# Reading a nanobody interface with a CDI immunity protein

## The starting design

The starting design is a 122-residue nanobody, and its target is a CDI immunity protein domain-containing protein from a marine sediment metagenome. Every structure here is computed, and every verdict on binding comes from a prediction of the interface, with nothing measured.

Target: MGLEKRKFMTVGQIDATGVRGPHEKELDDISKAKYPIFVNLNKEKLNKIVTEELGGKIENIGFNEDWAITMEMFPEVNIHLAYSYFGDEFGDGIEAEFKCYFSGERVWWVPGEDSATYIDIIMDFMERMIKGKDPFEKSYNKLTDLMKKVLIQDDEHY

Starting nanobody: QVQLQESGGGLVQAGGSLRLSCAVSGSISSLLRMGWYRQAPGKQREFVASIYINGDTKYRDSVKGRFTISRDNAKNTVYLQMNSLKPEDTAVYYCNARPPFLDSDRPGEQYWGQGTQVTVSS

In silico complex, binder last:
């Protein structure tokens, strides 16, 4: 019974100081910047992206969220991104939020300083999949061109 | 299909109390969030109070301490107890409900009642 009941922890709860630090603010800032890409996302597309492209699952984790993405970060460490839609409930123009939680037997091994970067990467990936285009294709071509210029310039330098 | 029916509105003097009810046709246990909104003539509709499936509540600052939202799952009903009523509380009050996203057919799906008039005289 205890093995089936998960304990969910925030970055602040994992932090050695136990104080809400800049890492939680970074996650709040990511939430404010990224939530609009999910507001009109339908259930089928969300499930396809998460299960087929990210290797995660969609579930409810018990925080009144509309849905949560669960992904294995490390063996015995899961990351949970909980999405909650409020509409105009708070009157501040912010209609939704993400909250990040961790679970698993090794949850206290999570380096809090890296969690915002990890979430940024996941959110960037989700945005690309939702838009239905691969912006990396354009960026990849530009990067390839820049790499060619760098290699040519380095050769010419010497 | 979920339908919402408000009742309990009426005319009351300032300082008085009213209790609004929202009867739900269908299972209230399938709804993530129930809430109350209000709209005064010539104004935009505004949030008043909400109650979530786990029992958590939220309130507009101007009603906090005066209004209490609650629900009775066995009766499929959400209540708004309004105490210390003021003339500025005069509005049509609407019940609102949202299903869980994973049980919804459409993003942002929500249901509205027809509204009940609350009038607070000075």

Numbering runs sequentially along each chain rather than by an antibody scheme. The starting nanobody has no reliable placement on the target, so its residues have no contacts we can trust. Each variant is built on and compared with the reference, the best design so far.

## The CDR loops

We begin with Arg98Gln in CDR3. Carrying this edit, the binder is predicted to bind worse than the reference. It loses a positive charge and remains unplaced, so contacts offer no explanation.

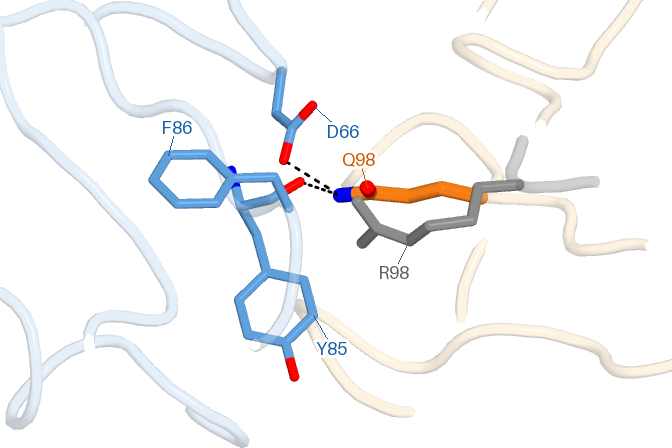
Arg98Gln with target Asp66, Tyr85 and Phe86; close-ups show the old side chain in gray, the new in orange and target residues in blue. Only one of the repeated predictions is pictured each time, with dashes for its possible hydrogen bonds; the text counts only contacts that most of the models share.

Next come Arg98Trp and Leu102Val, both in CDR3. If these edits are made, binding is likely to be poorer. No dependable pose emerges, and their effects cannot be separated.

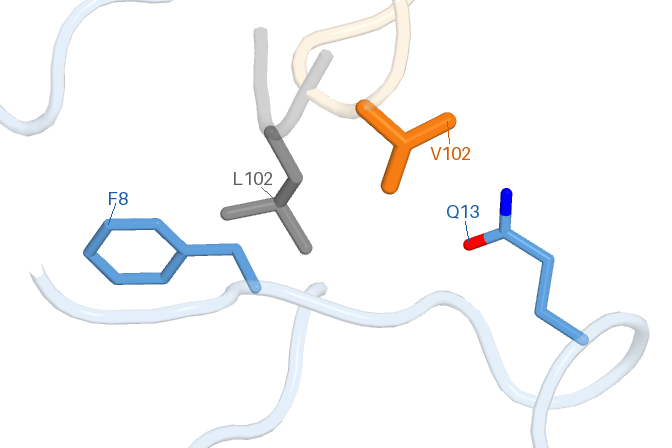
Leu102Val with target Phe8 and Gln13, the old binder overlaid on the new pose.

Arg33Ser in CDR1 comes with Tyr52Asp and Asp56Glu in CDR2. This variant is expected to lose affinity. The loops become more negative, but without a settled pose we cannot say whether that matters.

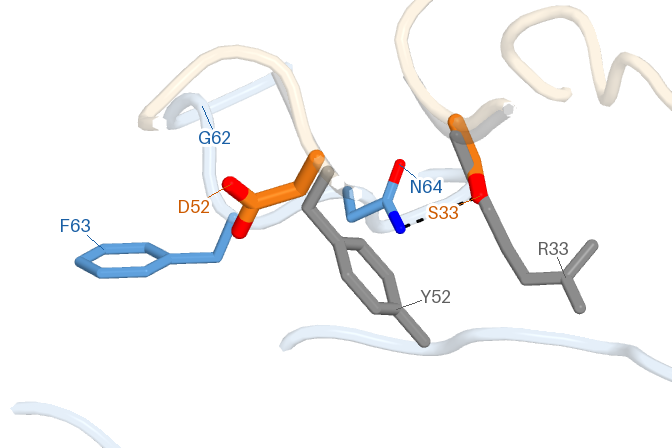
Tyr52Asp and Arg33Ser with target Gly62, Phe63 and Asn64, the old binder overlaid on the new pose.

Leu32Thr makes CDR1 more polar, while Asn54Gln lengthens a CDR2 side chain. With this pair, the binder is modelled to bind worse. Its placement stays uncertain, as does the cause.

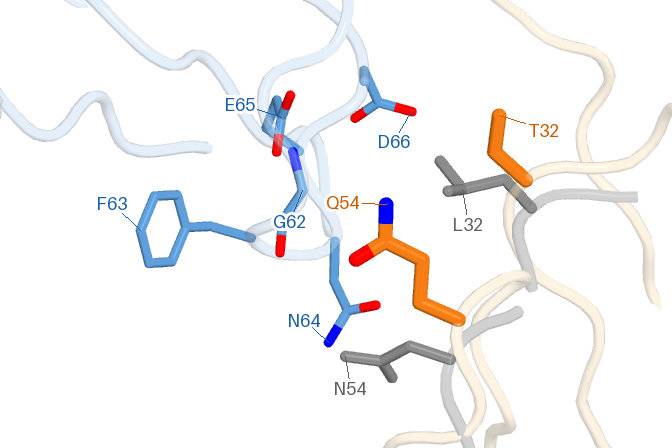
Asn54Gln and Leu32Thr with target residues Gly62 to Asp66.

Tyr52Asn removes a ring from CDR2, and Phe101Trp enlarges one in CDR3. If both are made, binding is likely to be weaker. Again there is no trustworthy interface to interpret, and the starting design remains the reference.

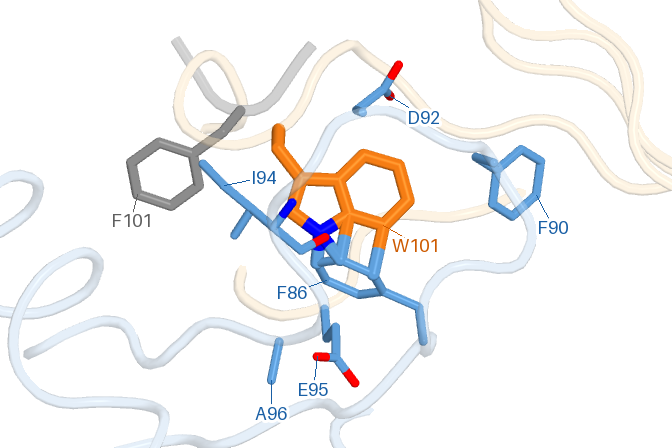
Phe101Trp with target Phe86, Phe90 and Ile94, the old binder overlaid on the new pose.

## CDR2 and its CDR1 neighbours

Lys58Arg exchanges one positive side chain for another in CDR2. The variant is predicted to gain affinity and becomes the reference. A pose now emerges, with Arg58 resting against Phe86 and Phe90 in a target loop. Arginine's flat guanidinium group may suit those rings better than lysine's tip does.

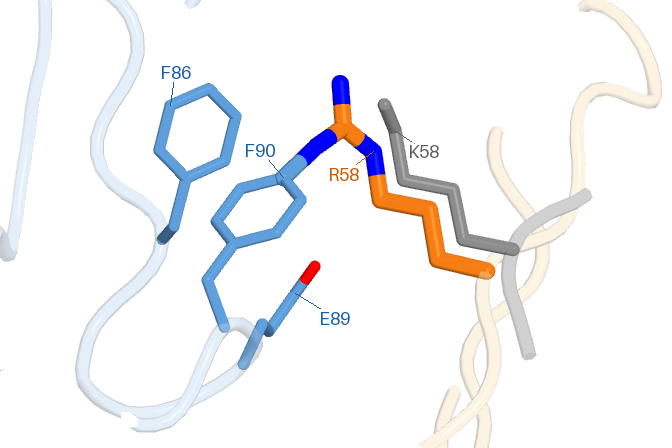
Lys58Arg with target Phe86, Glu89 and Phe90.

Leu32Lys, Arg33Asn and Asp56Tyr come together. In the reference, Leu32 lies against target Asn64 and Asp66, Arg33 forms a salt bridge with target Glu89, and Asp56 hydrogen-bonds to Asn64. Carrying these edits, the binder is predicted to bind far worse. The pose dissolves, plausibly because polar anchors on two target loops are removed at once.

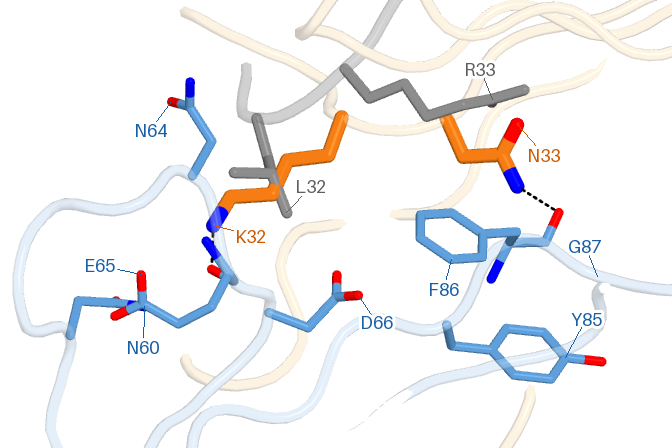
Leu32Lys and Arg33Asn with target Asn64, Asp66, Tyr85 and Phe86.

Arg58Val puts a small hydrophobic residue where arginine meets target Phe86 and Phe90. If it is made, binding is likely to be comparable, and the reference keeps Arg58. Valine sits against target Glu89 and Phe90, suggesting that this position needs a fit against Phe90 more than a charge. The contacts do not explain why lysine serves less well than either.

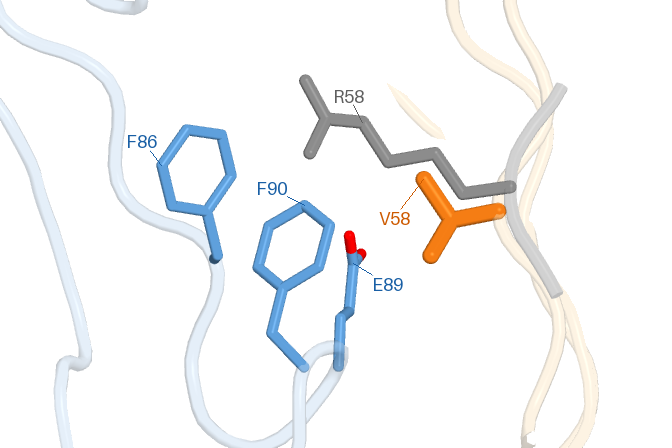
Arg58Val with target Phe86, Glu89 and Phe90.

## CDR3 and the surrounding binding face

Ser104Thr and Gly108Thr both alter CDR3. Ser104 makes a backbone hydrogen bond with target Lys43, while Gly108 has no lasting contact. The variant is expected to gain affinity, and both edits are kept. Thr108 settles against target Val39 and Tyr85, Thr104 only grazes Lys43, and the binder's Leu102 shifts from target Glu59 to Lys43. The new packing at 108 is a plausible cause, though neither edit is tested alone.

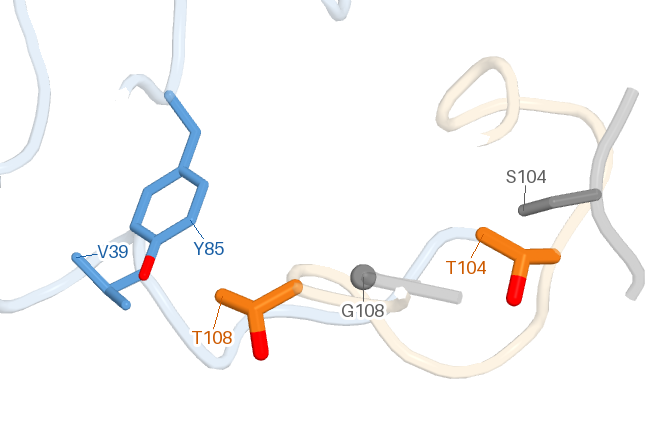
Gly108Thr and Ser104Thr with target Val39 and Tyr85.

Arg33Lys changes the CDR1 residue that pairs with target Glu89. Carrying it, the binder is predicted to bind worse. Lysine keeps the salt bridge, but the binder's Tyr52 loses its hydrogen bond to Glu89. In this setting, arginine may better organize the groups around that carboxylate.

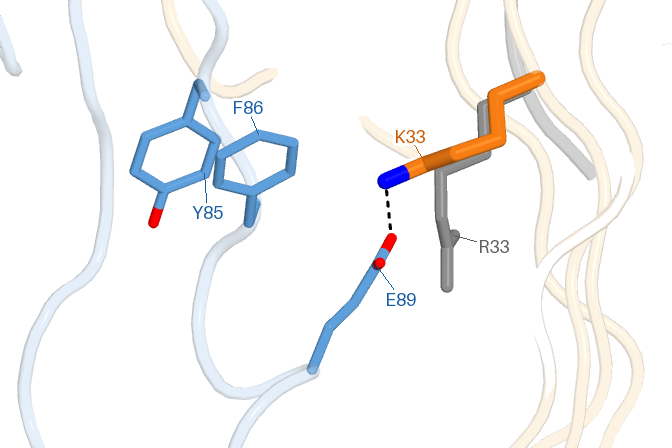
Arg33Lys with target Tyr85, Phe86 and Glu89.

Leu32Val, Asn54Ser and Arg58Lys each trim a side chain. On the target, Leu32 touches Asn64 and Asp66, Asn54 hydrogen-bonds to Asn64, and Arg58 now bridges to Glu89 while lying against Phe90. If all three are made, binding is likely to be much poorer. No reliable pose survives. Restoring the lysine of the unplaced starting design is a natural suspect, but the other edits may contribute.

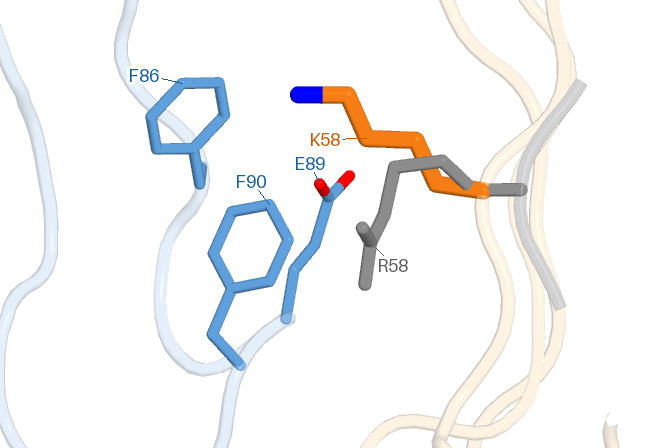
Arg58Lys with target Phe86, Glu89 and Phe90.

Thr104Ser and Thr108Pro replace a residue that brushes target Lys43 and one that covers target Val39 and Tyr85. The variant is predicted to lose a great deal of affinity, and its placement becomes uncertain. An earlier reference held its pose with Ser104, so proline seems the likelier cause. Following the binder's Pro107, it could lock the loop into an unsuitable shape.

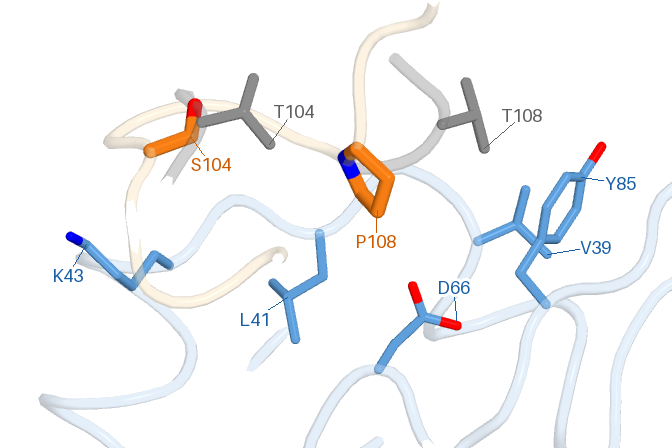
Thr108Pro and Thr104Ser with target Val39, Lys43 and Tyr85.

Pro107Glu alters a CDR3 residue lying along target Val39, Asn40, Leu41 and Asn42. With this edit, the binder is modelled to bind worse. Glutamate hydrogen-bonds to the target's Asn40 backbone and Tyr83 and leans on Tyr83 and Tyr85, while Thr104 gains a backbone hydrogen bond with target Lys43. However, Leu102 loses its packing against Lys43, and Thr108 leaves Val39. The new bonds apparently do not repay the loss of proline's shape and the neighbouring fit.

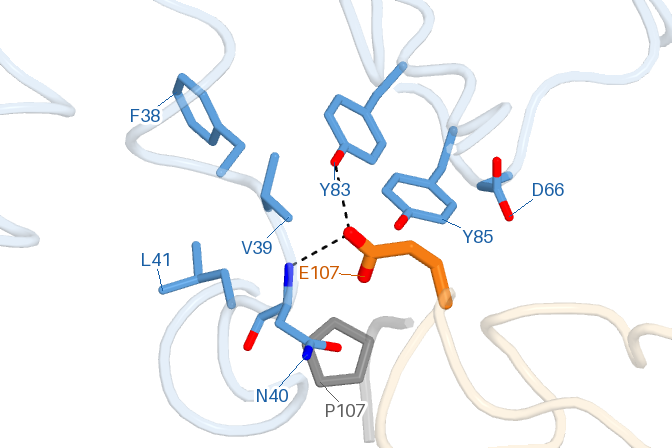
Pro107Glu with target Val39, Asn40, Tyr83 and Tyr85.

Ser50Asp in CDR2 accompanies Phe101Trp. Ser50 hydrogen-bonds to target Glu89, and Phe101 nestles among target Lys43, Leu46, Asp66 and Trp67. If these edits are made, binding is likely to be far poorer. The pose is lost. Aspartate could repel Glu89, tryptophan could overfill its site, or both.

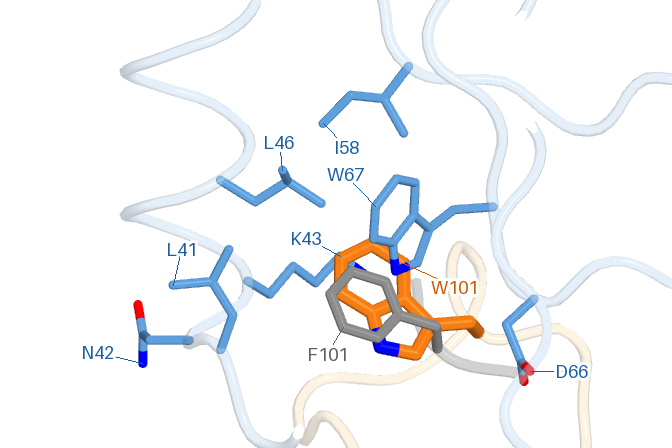
Phe101Trp with target Lys43, Leu46, Asp66 and Trp67.

Next are Tyr52Lys, Arg98Ala and Asp103Leu. Tyr52 touches target Asn64 and hydrogen-bonds to Glu89. Arg98 forms a salt bridge with target Asp66, lies against Tyr85 and hydrogen-bonds to its backbone, while Asp103 just reaches target Lys43. The variant is expected to lose much of its affinity and has no dependable pose. Alanine cannot replace arginine's interactions, which may be the main cost, although this variant cannot establish that.

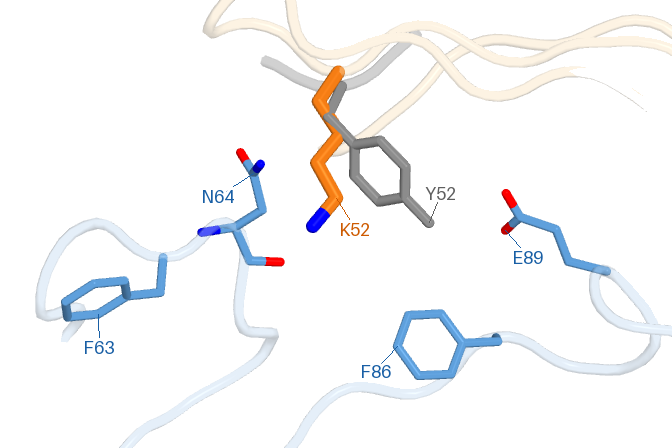
Tyr52Lys with target Asn64, Phe86 and Glu89, the variant overlaid on the earlier design's pose.

## CDR1 and its partner loops

Arg33Lys returns alongside Phe101Tyr and Leu102Phe. Arg33 pairs with target Glu89, Phe101 sits among target Lys43, Leu46, Asp66 and Trp67, and Leu102 meets Lys43 through packing and a backbone hydrogen bond. Carrying these edits, the binder is predicted to bind better, and it becomes the reference.

Tyr101 keeps the ring's contacts and adds hydrogen bonds to the target backbone at Leu41, Asn42 and Lys43. Phe102 retains the backbone bond and reaches target Ile58 and Trp67. Lys33 keeps the salt bridge, though Tyr52 again loses its bond to Glu89, and Leu32 and Asn54 lose packing against target Asp66 and Asn64, respectively. Since Arg33Lys alone is unfavorable, the gain probably comes from one or both aromatic edits.

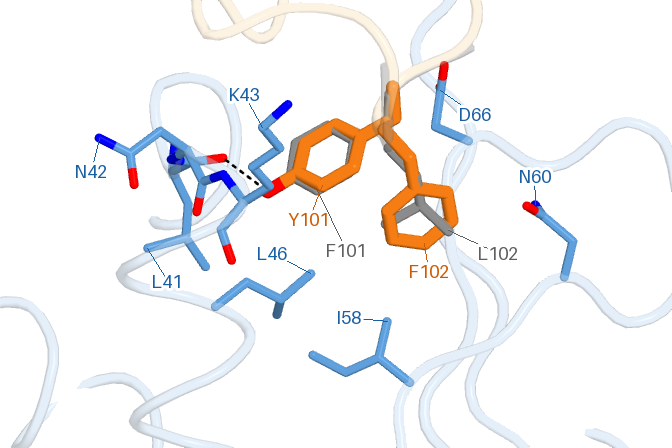
Phe101Tyr and Leu102Phe with target Leu41, Lys43, Leu46 and Ile58.

Lys33Tyr and Asp103Trp put rings in place of the salt-bridge partner of target Glu89 and a residue skimming target Lys43. If both are made, binding is likely to be far poorer. The binder can no longer be placed reliably. Losing the charge at 33 is a plausible reason, though tryptophan's bulk may also matter.

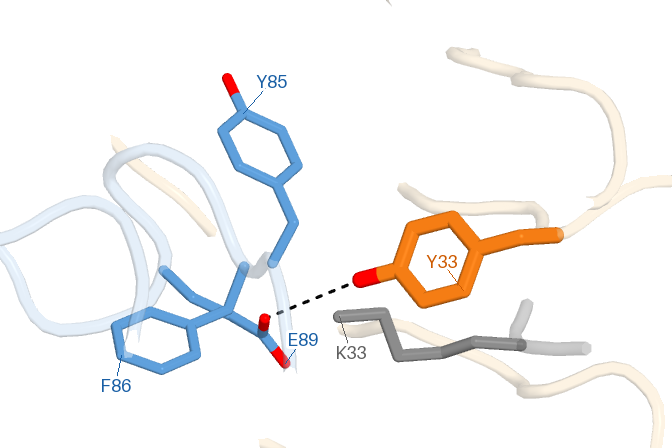
Lys33Tyr with target Tyr85, Phe86 and Glu89.

Leu32His comes with Ile53Asn in CDR2. Leu32 now makes only glancing contact with target Asn64, Glu65 and Asp66, and Ile53 has no consistent partner. The variant is predicted to gain affinity, and both edits are kept.

His32 hydrogen-bonds to the target's Asn64 backbone and fits against Asn64 and Asp66, while Asn53 stays clear. Arg98 gains a hydrogen bond to the target's Tyr85 backbone. Meanwhile, Tyr101's bond to the Lys43 backbone, Asp105's salt bridge with Lys43 and Pro107's contact with target Leu41 disappear. Histidine's polar ring plausibly suits this polar loop, but an indirect effect of Asn53 remains possible.

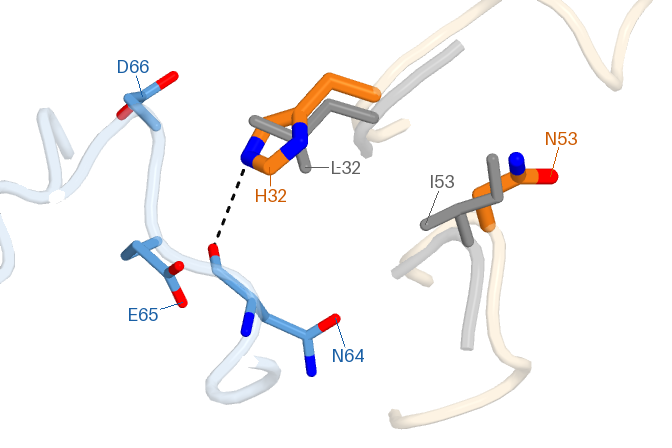
Leu32His and Ile53Asn with target Asn64, Glu65 and Asp66.

## The whole interface

This last reference is the best design overall. It carries Leu32His, Arg33Lys, Ile53Asn, Lys58Arg, Phe101Tyr, Leu102Phe, Ser104Thr and Gly108Thr. It is predicted to bind far better than the start, although confidence in its interface is only moderate.

Final nanobody: QVQLQESGGGLVQAGGSLRLSCAVSGSISSLHKMGWYRQAPGKQREFVASIYNNGDTRYRDSVKGRFTISRDNAKNTVYLQMNSLKPEDTAVYYCNARPPYFDTDRPTEQYWGQGTQVTVSS

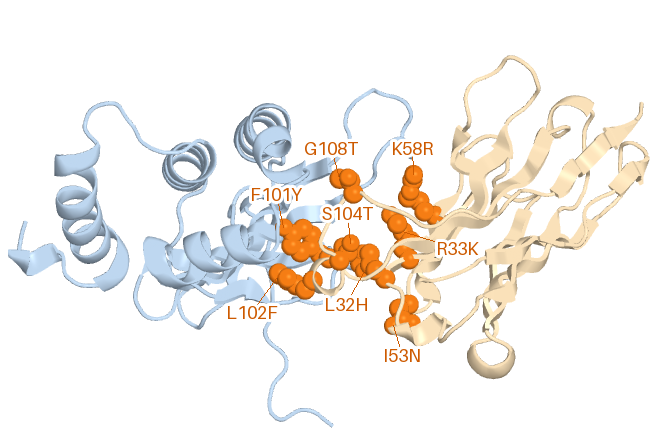
The final complex, with the target pale blue, the binder pale orange and side chains that differ from the start as orange spheres.

The predictions favor positive side chains facing the target's acidic residues. Binder Lys33 and Arg58 pair with Glu89, framework Arg45 with Asp88, and Arg98 with Asp66. At 58, fit against target Phe90 seems to matter more than charge, since valine also serves. Around target Asn64, they favor hydrogen-bonding residues at binder positions 32, 54 and 56, with Tyr52 alongside.

In CDR3, they favor Tyr101 and Phe102 against the patch formed by target Lys43, Leu46, Ile58 and Trp67, with tyrosine's hydroxyl able to reach the backbone. Pro107 beside target Asn40 and Thr108 against Val39 and Tyr85 complete the fit.

The predictions disfavor glutamate at 107 and lysine at 58. With less certainty, because those edits come in combinations, they also argue against removing the charge at 33 or 98, placing an acid at 50 beside target Glu89, and using tryptophan at 101 or proline at 108.